# Mutating a nanobody against a ribonuclease P protein

The target was the protein component of ribonuclease P from Bacteroidia, part of the enzyme that trims precursor tRNAs.

Target sequence: MKQRAFTFGKSEKLCSRKVIDKLFDRGEAFMAFPLRVQYLCDALPEDVQVQAMFSVSKRRFKRAVKRNLLKRRMREAYRLNKEPLLAVLKEKNKQAGIAFLFVSKEEMDYHSIEKAMKKAIQRLINEVQGL

Starting nanobody: QLQLQESGPGLVKPSETLSLTCTVSGGSVSSGIYYWSWIRQPPGKGLEWIGHIFAAELPDYNPSLKNRVTISVDTSKNQFSLKLSSVTAADTAVYYCARESFFSDGEDSRGQGTLVTVSS

The predicted pose of the binder on its target:
């Protein structure tokens, strides 16, 4: 019935080229360093409140193992902290596509990334509540 | 089609500030996925990265030039700019503006370049 606590399933992954293109064309953005957060409240192709993607610059991090580590840290931080955001979106009957871009030159540990993710999610909650 | 056009003075006196502008057409300087870069090539030498600005918001500069460089964006004119202060003859070069995606490695577009000569 409620399968969202601490999960991040395939339907929650932002993969649709159409949704991604619209997100970066029309979406809004803010910084919660080291995260740049791009978001757009719009219909999604799945019955979920959010589809999210996590990206790390190939320019900054040439080795795939480093990029995958940072992506995993961002994804885990989101997975553990997303539920209040999902609840607000559900209450407002809204969906959102969200991209979390890691923009630091330096690798960062999980604690630092989670701290930024919590700030990003609170900012997103505030933006959605003002709709 | 994306086009990048450098403009600015071709001659700058020593100790003054070199100022160049890149006008972007067929795309937006405020796009959230692009680095907007300045690159130069001194006569007879290789390309040197000067710096970039990501998403109109996050500048980053070559450490060897860091205290003399400012890169900025004018979203109303769809332009980004280079200021290089305290120039010397060593700053004589062809200057290029370029775009690079956050998701790829390497530039995907470059302007035609503009020669800037530092001379009395």
């Amino acid at each position: 019935m409620k399968q969202r606590a601490f999960t991040f399933g395939k339907s929650e992954k932002l993969c649709s080229r159409k949704v991604i293109d619209k997100l970066f064309d029309r979406g809004e953005a803010f910084m919660a360093f080291p995260l740049r957060v791009q978001y757009l409240c719009d219909a999604l192709p799945e019955d979920v409140q959010v589809q999210a993607m996590f990206s790390v610059s190939k320019r900054r991090f040439k080795r795939a193992v480093k990029r995958n580590l940072l992506k995993r840290r961002m994804r885990e931080a989101y997975r553990l902290n997303k539920e209040p955001l999902l609840a607000v979106l559900k209450e407002k009957n809204k969906q959102a596509g969200i991209a979390f871009l890691f923009v630091s030159k330096e690798e960062m540990d999980y604690h630092s990334i989670e701290k930024a993710m919590k700030k990003a999610i609170q900012r997103l909650i505030n933006e959605v509540q003002g709709l | 089609q994306l086009q990048l056009q450098e403009s600015g003075p071709g001659l700058v006196k020593p100790s003054e500030t070199l100022s160049l502008t890149c006008t972007v057409s067929g795309g937006s300087v405020s796009s959230g996925i692009y680095y907007w870069s300045w690159i130069r090539q001194p006569p007879g030498k290789g390309l040197e990265w000067i710096g970039h600005i990501f998403a109109a918001e996050l500048p980053d500069y070559n450490p060897s030039l860091k205290n003399r460089v400012t890169i900025s964006v004018d979203t109303s004119k769809n332009q980004f700019s280079l200021k290089l202060s305290s120039v010397t003859a060593a700053d004589t070069a062809v200057y290029y503006c370029a775009r690079e995606s956050f998701f790829s490695d390497g530039e995907d577009s470059r302007g035609q370049g503009t020669l800037v000569t530092v001379s009395s």

The site combined a hydrophobic surface, formed by helix residue Phe24 and strand residues Met53 and Leu101, with basic residues including Arg36 on a strand and Arg59, Arg60 and Lys105 in loops. The nanobody met it with all three binding loops, CDR1 to CDR3. Numbering is sequential along each chain and follows no antibody scheme. All structures and effects on binding were computed, not measured.

## Trial 1: Position 33

In CDR1 of the starting design, isoleucine 33, which rested against target Phe24, was mutated to alanine. The result was a predicted gain, and the variant became the current lead.

Ala33 still met Phe24, suggesting that a methyl group was enough there. Elsewhere, binder Trp49 gained packing against target Arg59 while binder Glu100 lost it, and binder His52 lost its hydrogen bond to target Arg60. These shifts did not clearly explain the gain.

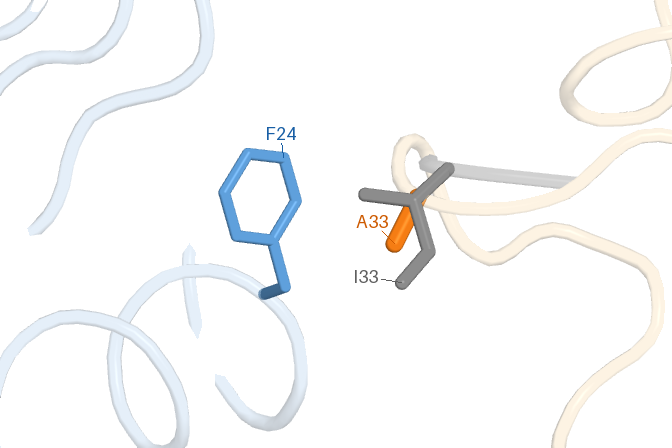
Isoleucine 33 to alanine beside target Phe24, with the old side chain gray, the new one orange and the target blue. Only one of the repeated predictions is pictured each time, with dashes for its possible hydrogen bonds; the discussion ignores those that don't recur across predictions.

## Trial 2: Positions 52 and 54

CDR2 received histidine 52 to aspartate and phenylalanine 54 to leucine. The old rings had lain against target Arg59 and Arg36, respectively. A predicted loss followed, and the pair was dropped.

Asp52 formed salt bridges with target Arg59 and Arg60, while Leu54 leaned on target Val103 instead of Arg36. The new bridges may not have repaid the cost of stripping water from a carboxylate, though the leucine could equally have been responsible.

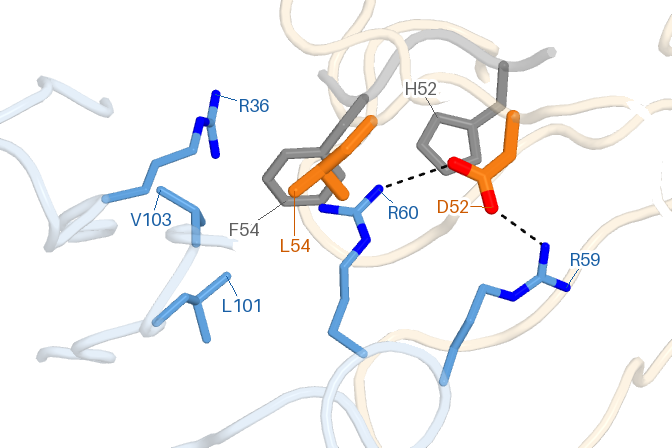
Histidine 52 to aspartate and phenylalanine 54 to leucine, with target Arg36, Arg59, Arg60 and Val103.

## Trial 3: Positions 31, 54, 56 and 57

This trial combined serine 31 to asparagine, phenylalanine 54 to glutamine, alanine 56 to leucine and glutamate 57 to valine. Ser31 had grazed target Phe24, and Ala56 had lacked a steady partner. Target Arg36 had packed against Phe54 and formed a salt bridge with Glu57. The set gave a predicted gain and was kept.

Asn31 settled against target Phe24, Leu56 against Ala29 and Phe30, and Val57 against Val103. Gln54 made only light contact, and binder Ala55 gained a backbone hydrogen bond to Arg36. Broader hydrophobic coverage plausibly outweighed the lost salt bridge, but no single mutation could be credited.

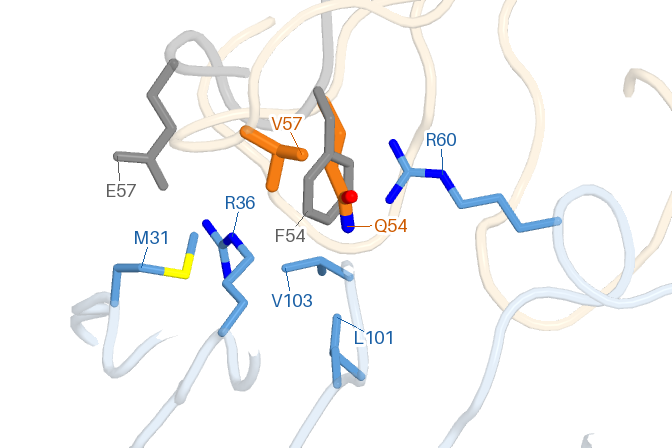
Phenylalanine 54 to glutamine and glutamate 57 to valine, with target Arg36, Leu101 and Val103.

## Trial 4: Positions 100 and 105

In CDR3, glutamate 100 was mutated to serine and aspartate 105 to glycine. Glu100 had held a salt bridge with target Arg59, and Asp105 had brushed target Lys58. With a predicted gain, both mutations entered the current lead.

Ser100 hydrogen-bonded to Arg59, as did the backbone of Gly105. Small neutral residues may have fitted around this arginine more comfortably than the acids had.

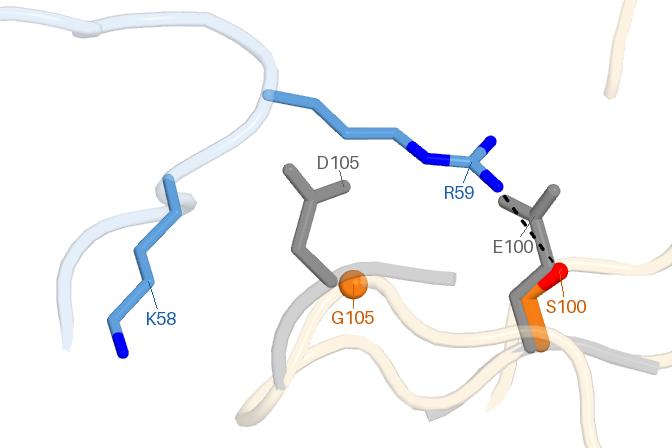
Glutamate 100 to serine and aspartate 105 to glycine, with target Lys58 and Arg59.

## Trial 5: Position 104

Serine 104, a CDR3 residue in glancing contact with target Lys58, was mutated to threonine. Predicted binding was essentially unchanged, so serine stayed. Thr104 touched Lys58 just as lightly, and its extra methyl group apparently found little to do.

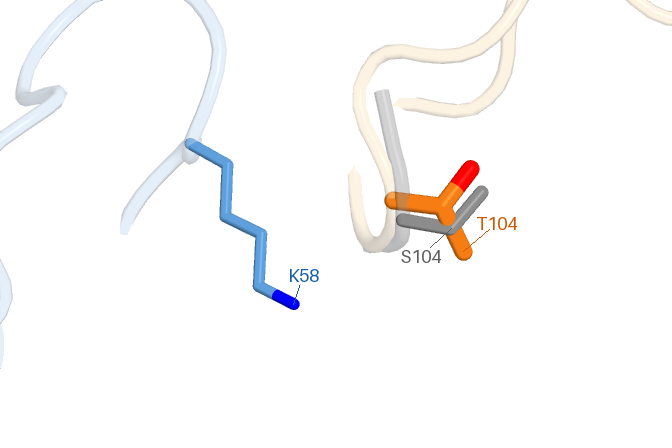
Serine 104 to threonine beside target Lys58.

## Trial 6: Positions 56, 60, 102 and 103

The mutations were leucine 56 to tyrosine, aspartate 60 to tyrosine, phenylalanine 102 to alanine and phenylalanine 103 to methionine. Leu56 had covered target Ala29 and Phe30, and Asp60 had formed salt bridges with target Arg60 and Lys105. In CDR3, Phe102 had lain along target Ser55, Val56, Ser57 and Leu101, and Phe103 against target Phe24, Met53, Ser55 and Leu101.

The predicted loss was large, and the set was discarded. The nanobody could not be placed reliably, so no new contacts could be read. Removing both rings and the acid probably stripped away central anchors.

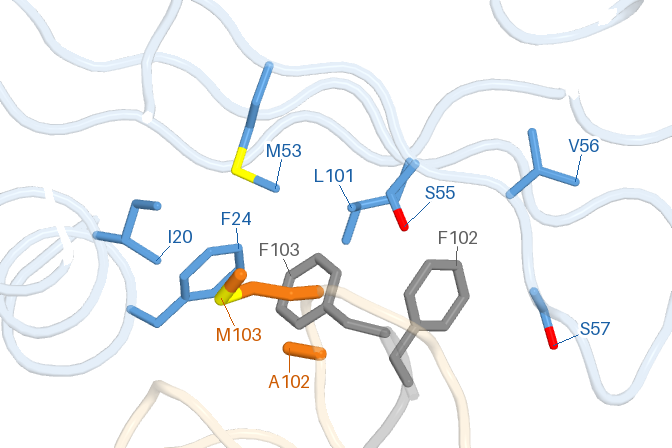
Phenylalanine 102 to alanine and phenylalanine 103 to methionine, with target Phe24, Met53, Ser55 and Leu101.

## Trial 7: Positions 30, 32, 35 and 105

Serine 30 was mutated to phenylalanine, glycine 32 to alanine, tyrosine 35 to histidine and glycine 105 to glutamate. Ser30 had skimmed target Arg36, and Gly32 target Phe24, Arg36 and Leu101. Tyr35 had hydrogen-bonded to target Ser57 and leaned on Arg59, the partner of Gly105's backbone.

A large predicted loss left the current lead in place. The binding geometry was uncertain. The shorter histidine might have failed to reach Ser57, or either glycine might have been needed for its loop's shape.

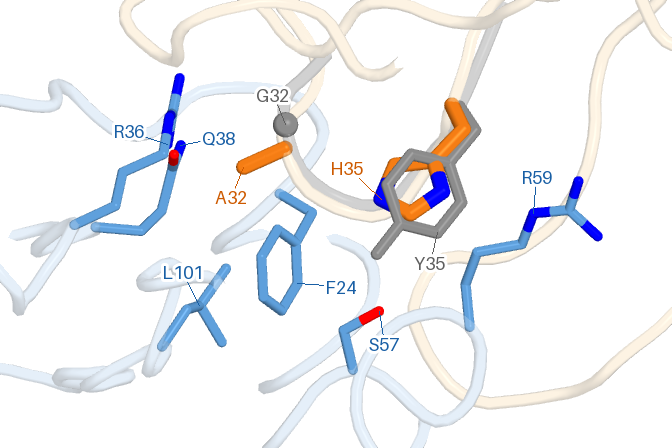
Glycine 32 to alanine and tyrosine 35 to histidine, with target Phe24, Arg36, Ser57 and Arg59.

## Trial 8: Positions 30 and 32

Serine 30 to aspartate and glycine 32 to tyrosine altered the CDR1 stretch that lightly touched target Arg36. This pair was rejected after a large predicted loss, with no dependable model of the complex. An acid near an arginine looked complementary, but tyrosine may have needed more room than the glycine position offered.

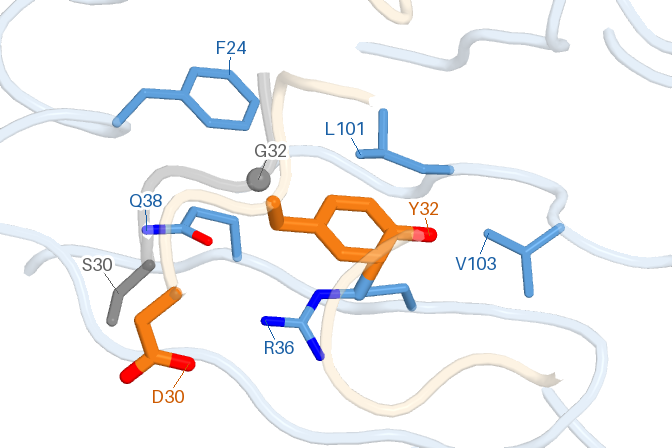
Glycine 32 to tyrosine and serine 30 to aspartate, with target Phe24, Arg36 and Leu101.

## Trial 9: Positions 32 and 105

Glycine 32, near target Phe24 and Arg36, was mutated to arginine, and glycine 105, bonded through its backbone to target Arg59, to tryptophan. The outcome was a large predicted loss, and both glycines were retained. No trustworthy arrangement emerged. Bulk at either position, or repulsion from Arg36, could have been the cause.

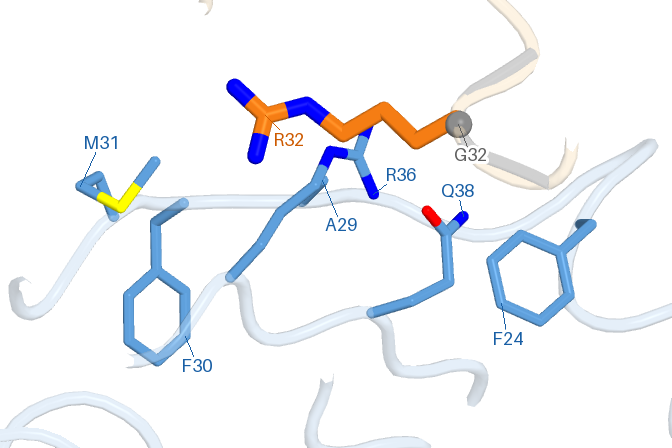
Glycine 32 to arginine, overlaid on the earlier design's pose, with target Phe24, Met31 and Arg36.

## Trial 10: Positions 31, 32, 55 and 102

This variant carried asparagine 31 to valine, glycine 32 to glutamate, alanine 55 to aspartate and phenylalanine 102 to histidine. Asn31 and Gly32 had bordered target Phe24, Ala55 had made a backbone bond to target Arg36, and Phe102 had covered target Ser55 to Ser57 and Leu101.

It suffered a large predicted loss and was set aside. Its placement was too doubtful to assign contacts. Every replacement of Gly32 had now accompanied a large loss, suggesting a need for glycine's size or flexibility, although none was tested alone.

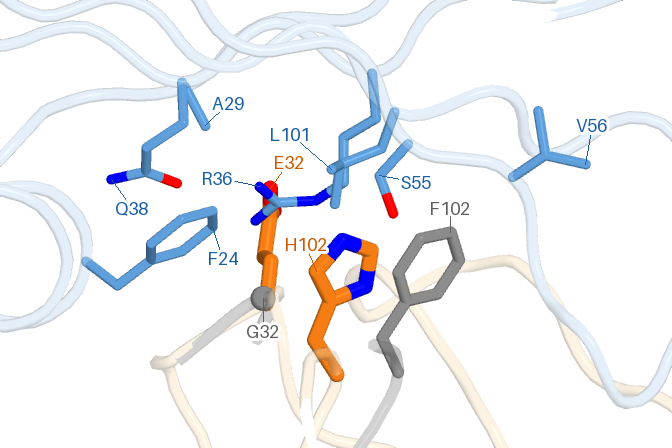
Phenylalanine 102 to histidine and glycine 32 to glutamate, overlaid on the earlier design's pose, with target Phe24, Arg36, Ser55 and Leu101.

## Trial 11: Positions 56 and 103

Leucine 56, on target Ala29 and Phe30, was mutated to valine, and phenylalanine 103, on the patch around target Met53, to aspartate. Neither was kept, because the predicted loss was large. The complex had no convincing geometry. A charge facing a hydrophobic patch seemed the likelier cause, though the shorter valine may have contributed.

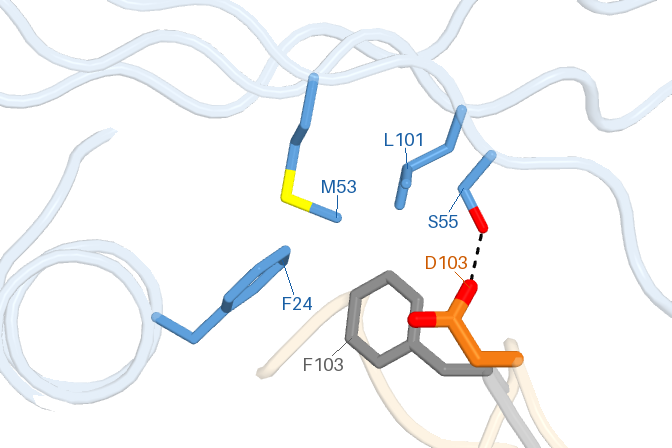
Phenylalanine 103 to aspartate, with target Phe24, Met53, Ser55 and Leu101.

## Trial 12: Positions 30, 35, 57 and 103

Serine 30 was mutated to threonine, tyrosine 35 to arginine, valine 57 to proline and phenylalanine 103 to valine. Their target contacts had included Arg36 (faintly), Ser57, Val103 and Met53, respectively. Together they produced a large predicted loss, and the current lead stood.

No reliable binding mode was found. Like methionine earlier, valine may have been a poor substitute for a broad ring despite being hydrophobic. The proline, or the new arginine beside target Arg59, could also have done harm.

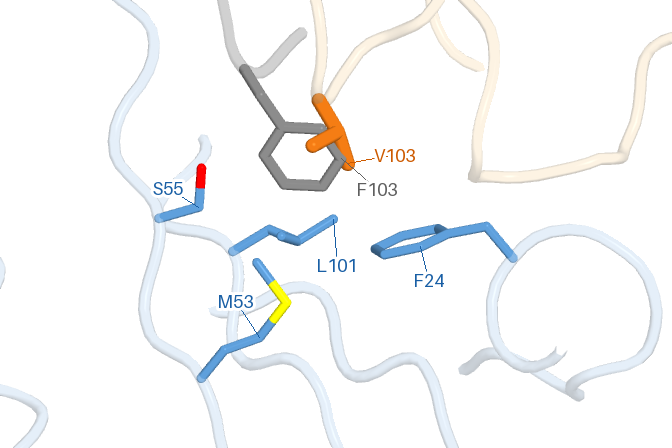
Phenylalanine 103 to valine, with target Phe24, Met53, Ser55 and Leu101.

## Trial 13: Positions 55 and 58

CDR2 received alanine 55 to serine and leucine 58 to proline. Ala55 had made a backbone hydrogen bond to target Arg36, while Leu58 had only grazed target Arg60. A predicted gain made this the current lead.

Ser55 kept the backbone bond and also engaged Arg36 with its hydroxyl. Pro58 had no lasting contact. At target Arg59, binder Trp49 regained packing lost in trial 4, and Gly105 lost its bond. The hydroxyl may have helped, as might a loop stiffened by proline.

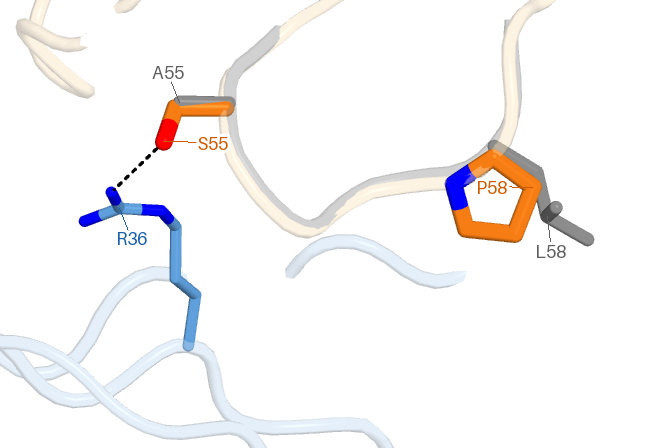
Alanine 55 to serine and leucine 58 to proline, with target Arg36.

## Trial 14: Positions 54 and 55

Glutamine 54, loosely touching target Arg36, Leu101 and Val103, was mutated to leucine, and serine 55, hydrogen-bonded to Arg36, back to alanine. The pair brought a predicted loss and was not carried forward.

Leu54 packed against Arg36, and Ala55 retained only the backbone bond. Binder Tyr35 and Gly105 gained contacts with target Arg59 as Trp49 lost its own. The result fitted a useful role for the serine hydroxyl, but Leu54 had also featured in the loss in trial 2.

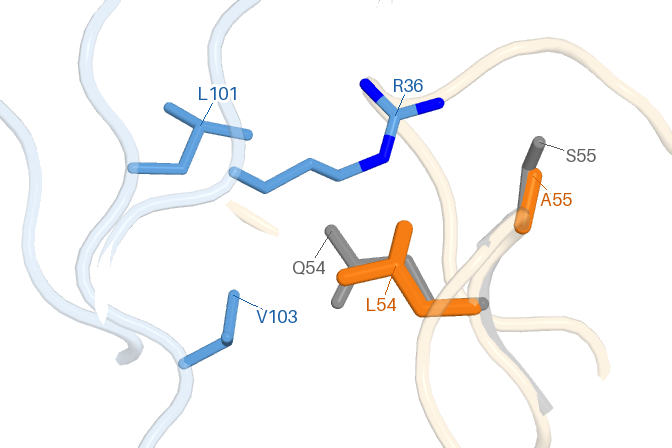
Glutamine 54 to leucine and serine 55 to alanine, with target Arg36, Leu101 and Val103.

## Trial 15: Position 57

Valine 57, seated against target Val103, was mutated to glycine. This alone caused a predicted loss, so valine remained.

Gly57 merely brushed target Met31. Despite new contacts nearby, binder Ser55 lost its side-chain bond to target Arg36, Leu56 its packing against Phe30, and Asp60 its packing against Lys105. Valine probably both covered Val103 and held CDR2 in position.

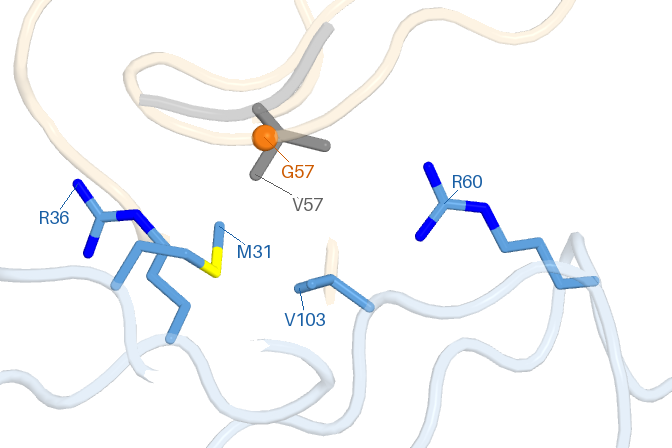
Valine 57 to glycine, with target Met31, Arg36, Arg60 and Val103.

## The final design and the target's preferences

The best design came from trial 13 and carried the mutations of trials 1, 3, 4 and 13. It showed a large predicted gain over the start, with a confidently modelled interface in which binder Asn31 also hydrogen-bonded to target Asp25.

Final nanobody: QLQLQESGPGLVKPSETLSLTCTVSGGSVSNGAYYWSWIRQPPGKGLEWIGHIQSLVPPDYNPSLKNRVTISVDTSKNQFSLKLSSVTAADTAVYYCARSSFFSGGEDSRGQGTLVTVSS

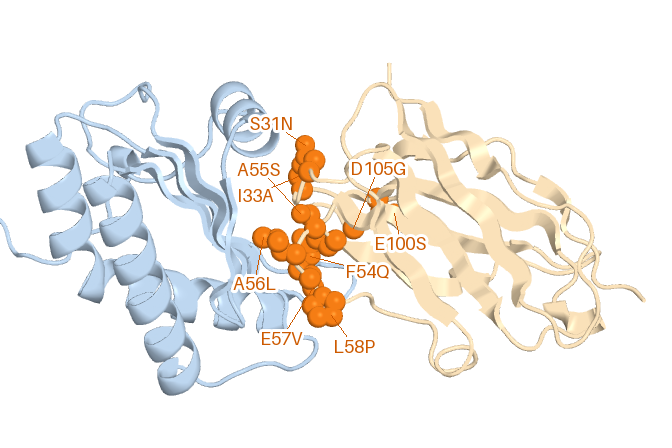
The final complex, with the target pale blue, the binder pale orange and side chains that differ from the start as orange spheres.

The predictions favored aromatic rings at binder positions 102 and 103, over the surface around target Leu101, and aliphatic side chains at 56 and 57, against target Ala29, Phe30 and Val103. In CDR1 they favored Asn31 and a small Ala33 beside target Phe24, glycine at 32, and Tyr35 bonded to target Ser57. The target's basic residues were met by Asp60 at Arg60 and Lys105, by Ser55 at Arg36, and by framework Trp49 at Arg59.

The predictions argued against enlarging Gly32, replacing Tyr35 or the CDR3 phenylalanines, removing the side chain at 57, or adding acids merely because the site was basic. Apart from those at positions 33 and 57, these preferences rested on combined mutations and modelled contacts, and so were less certain.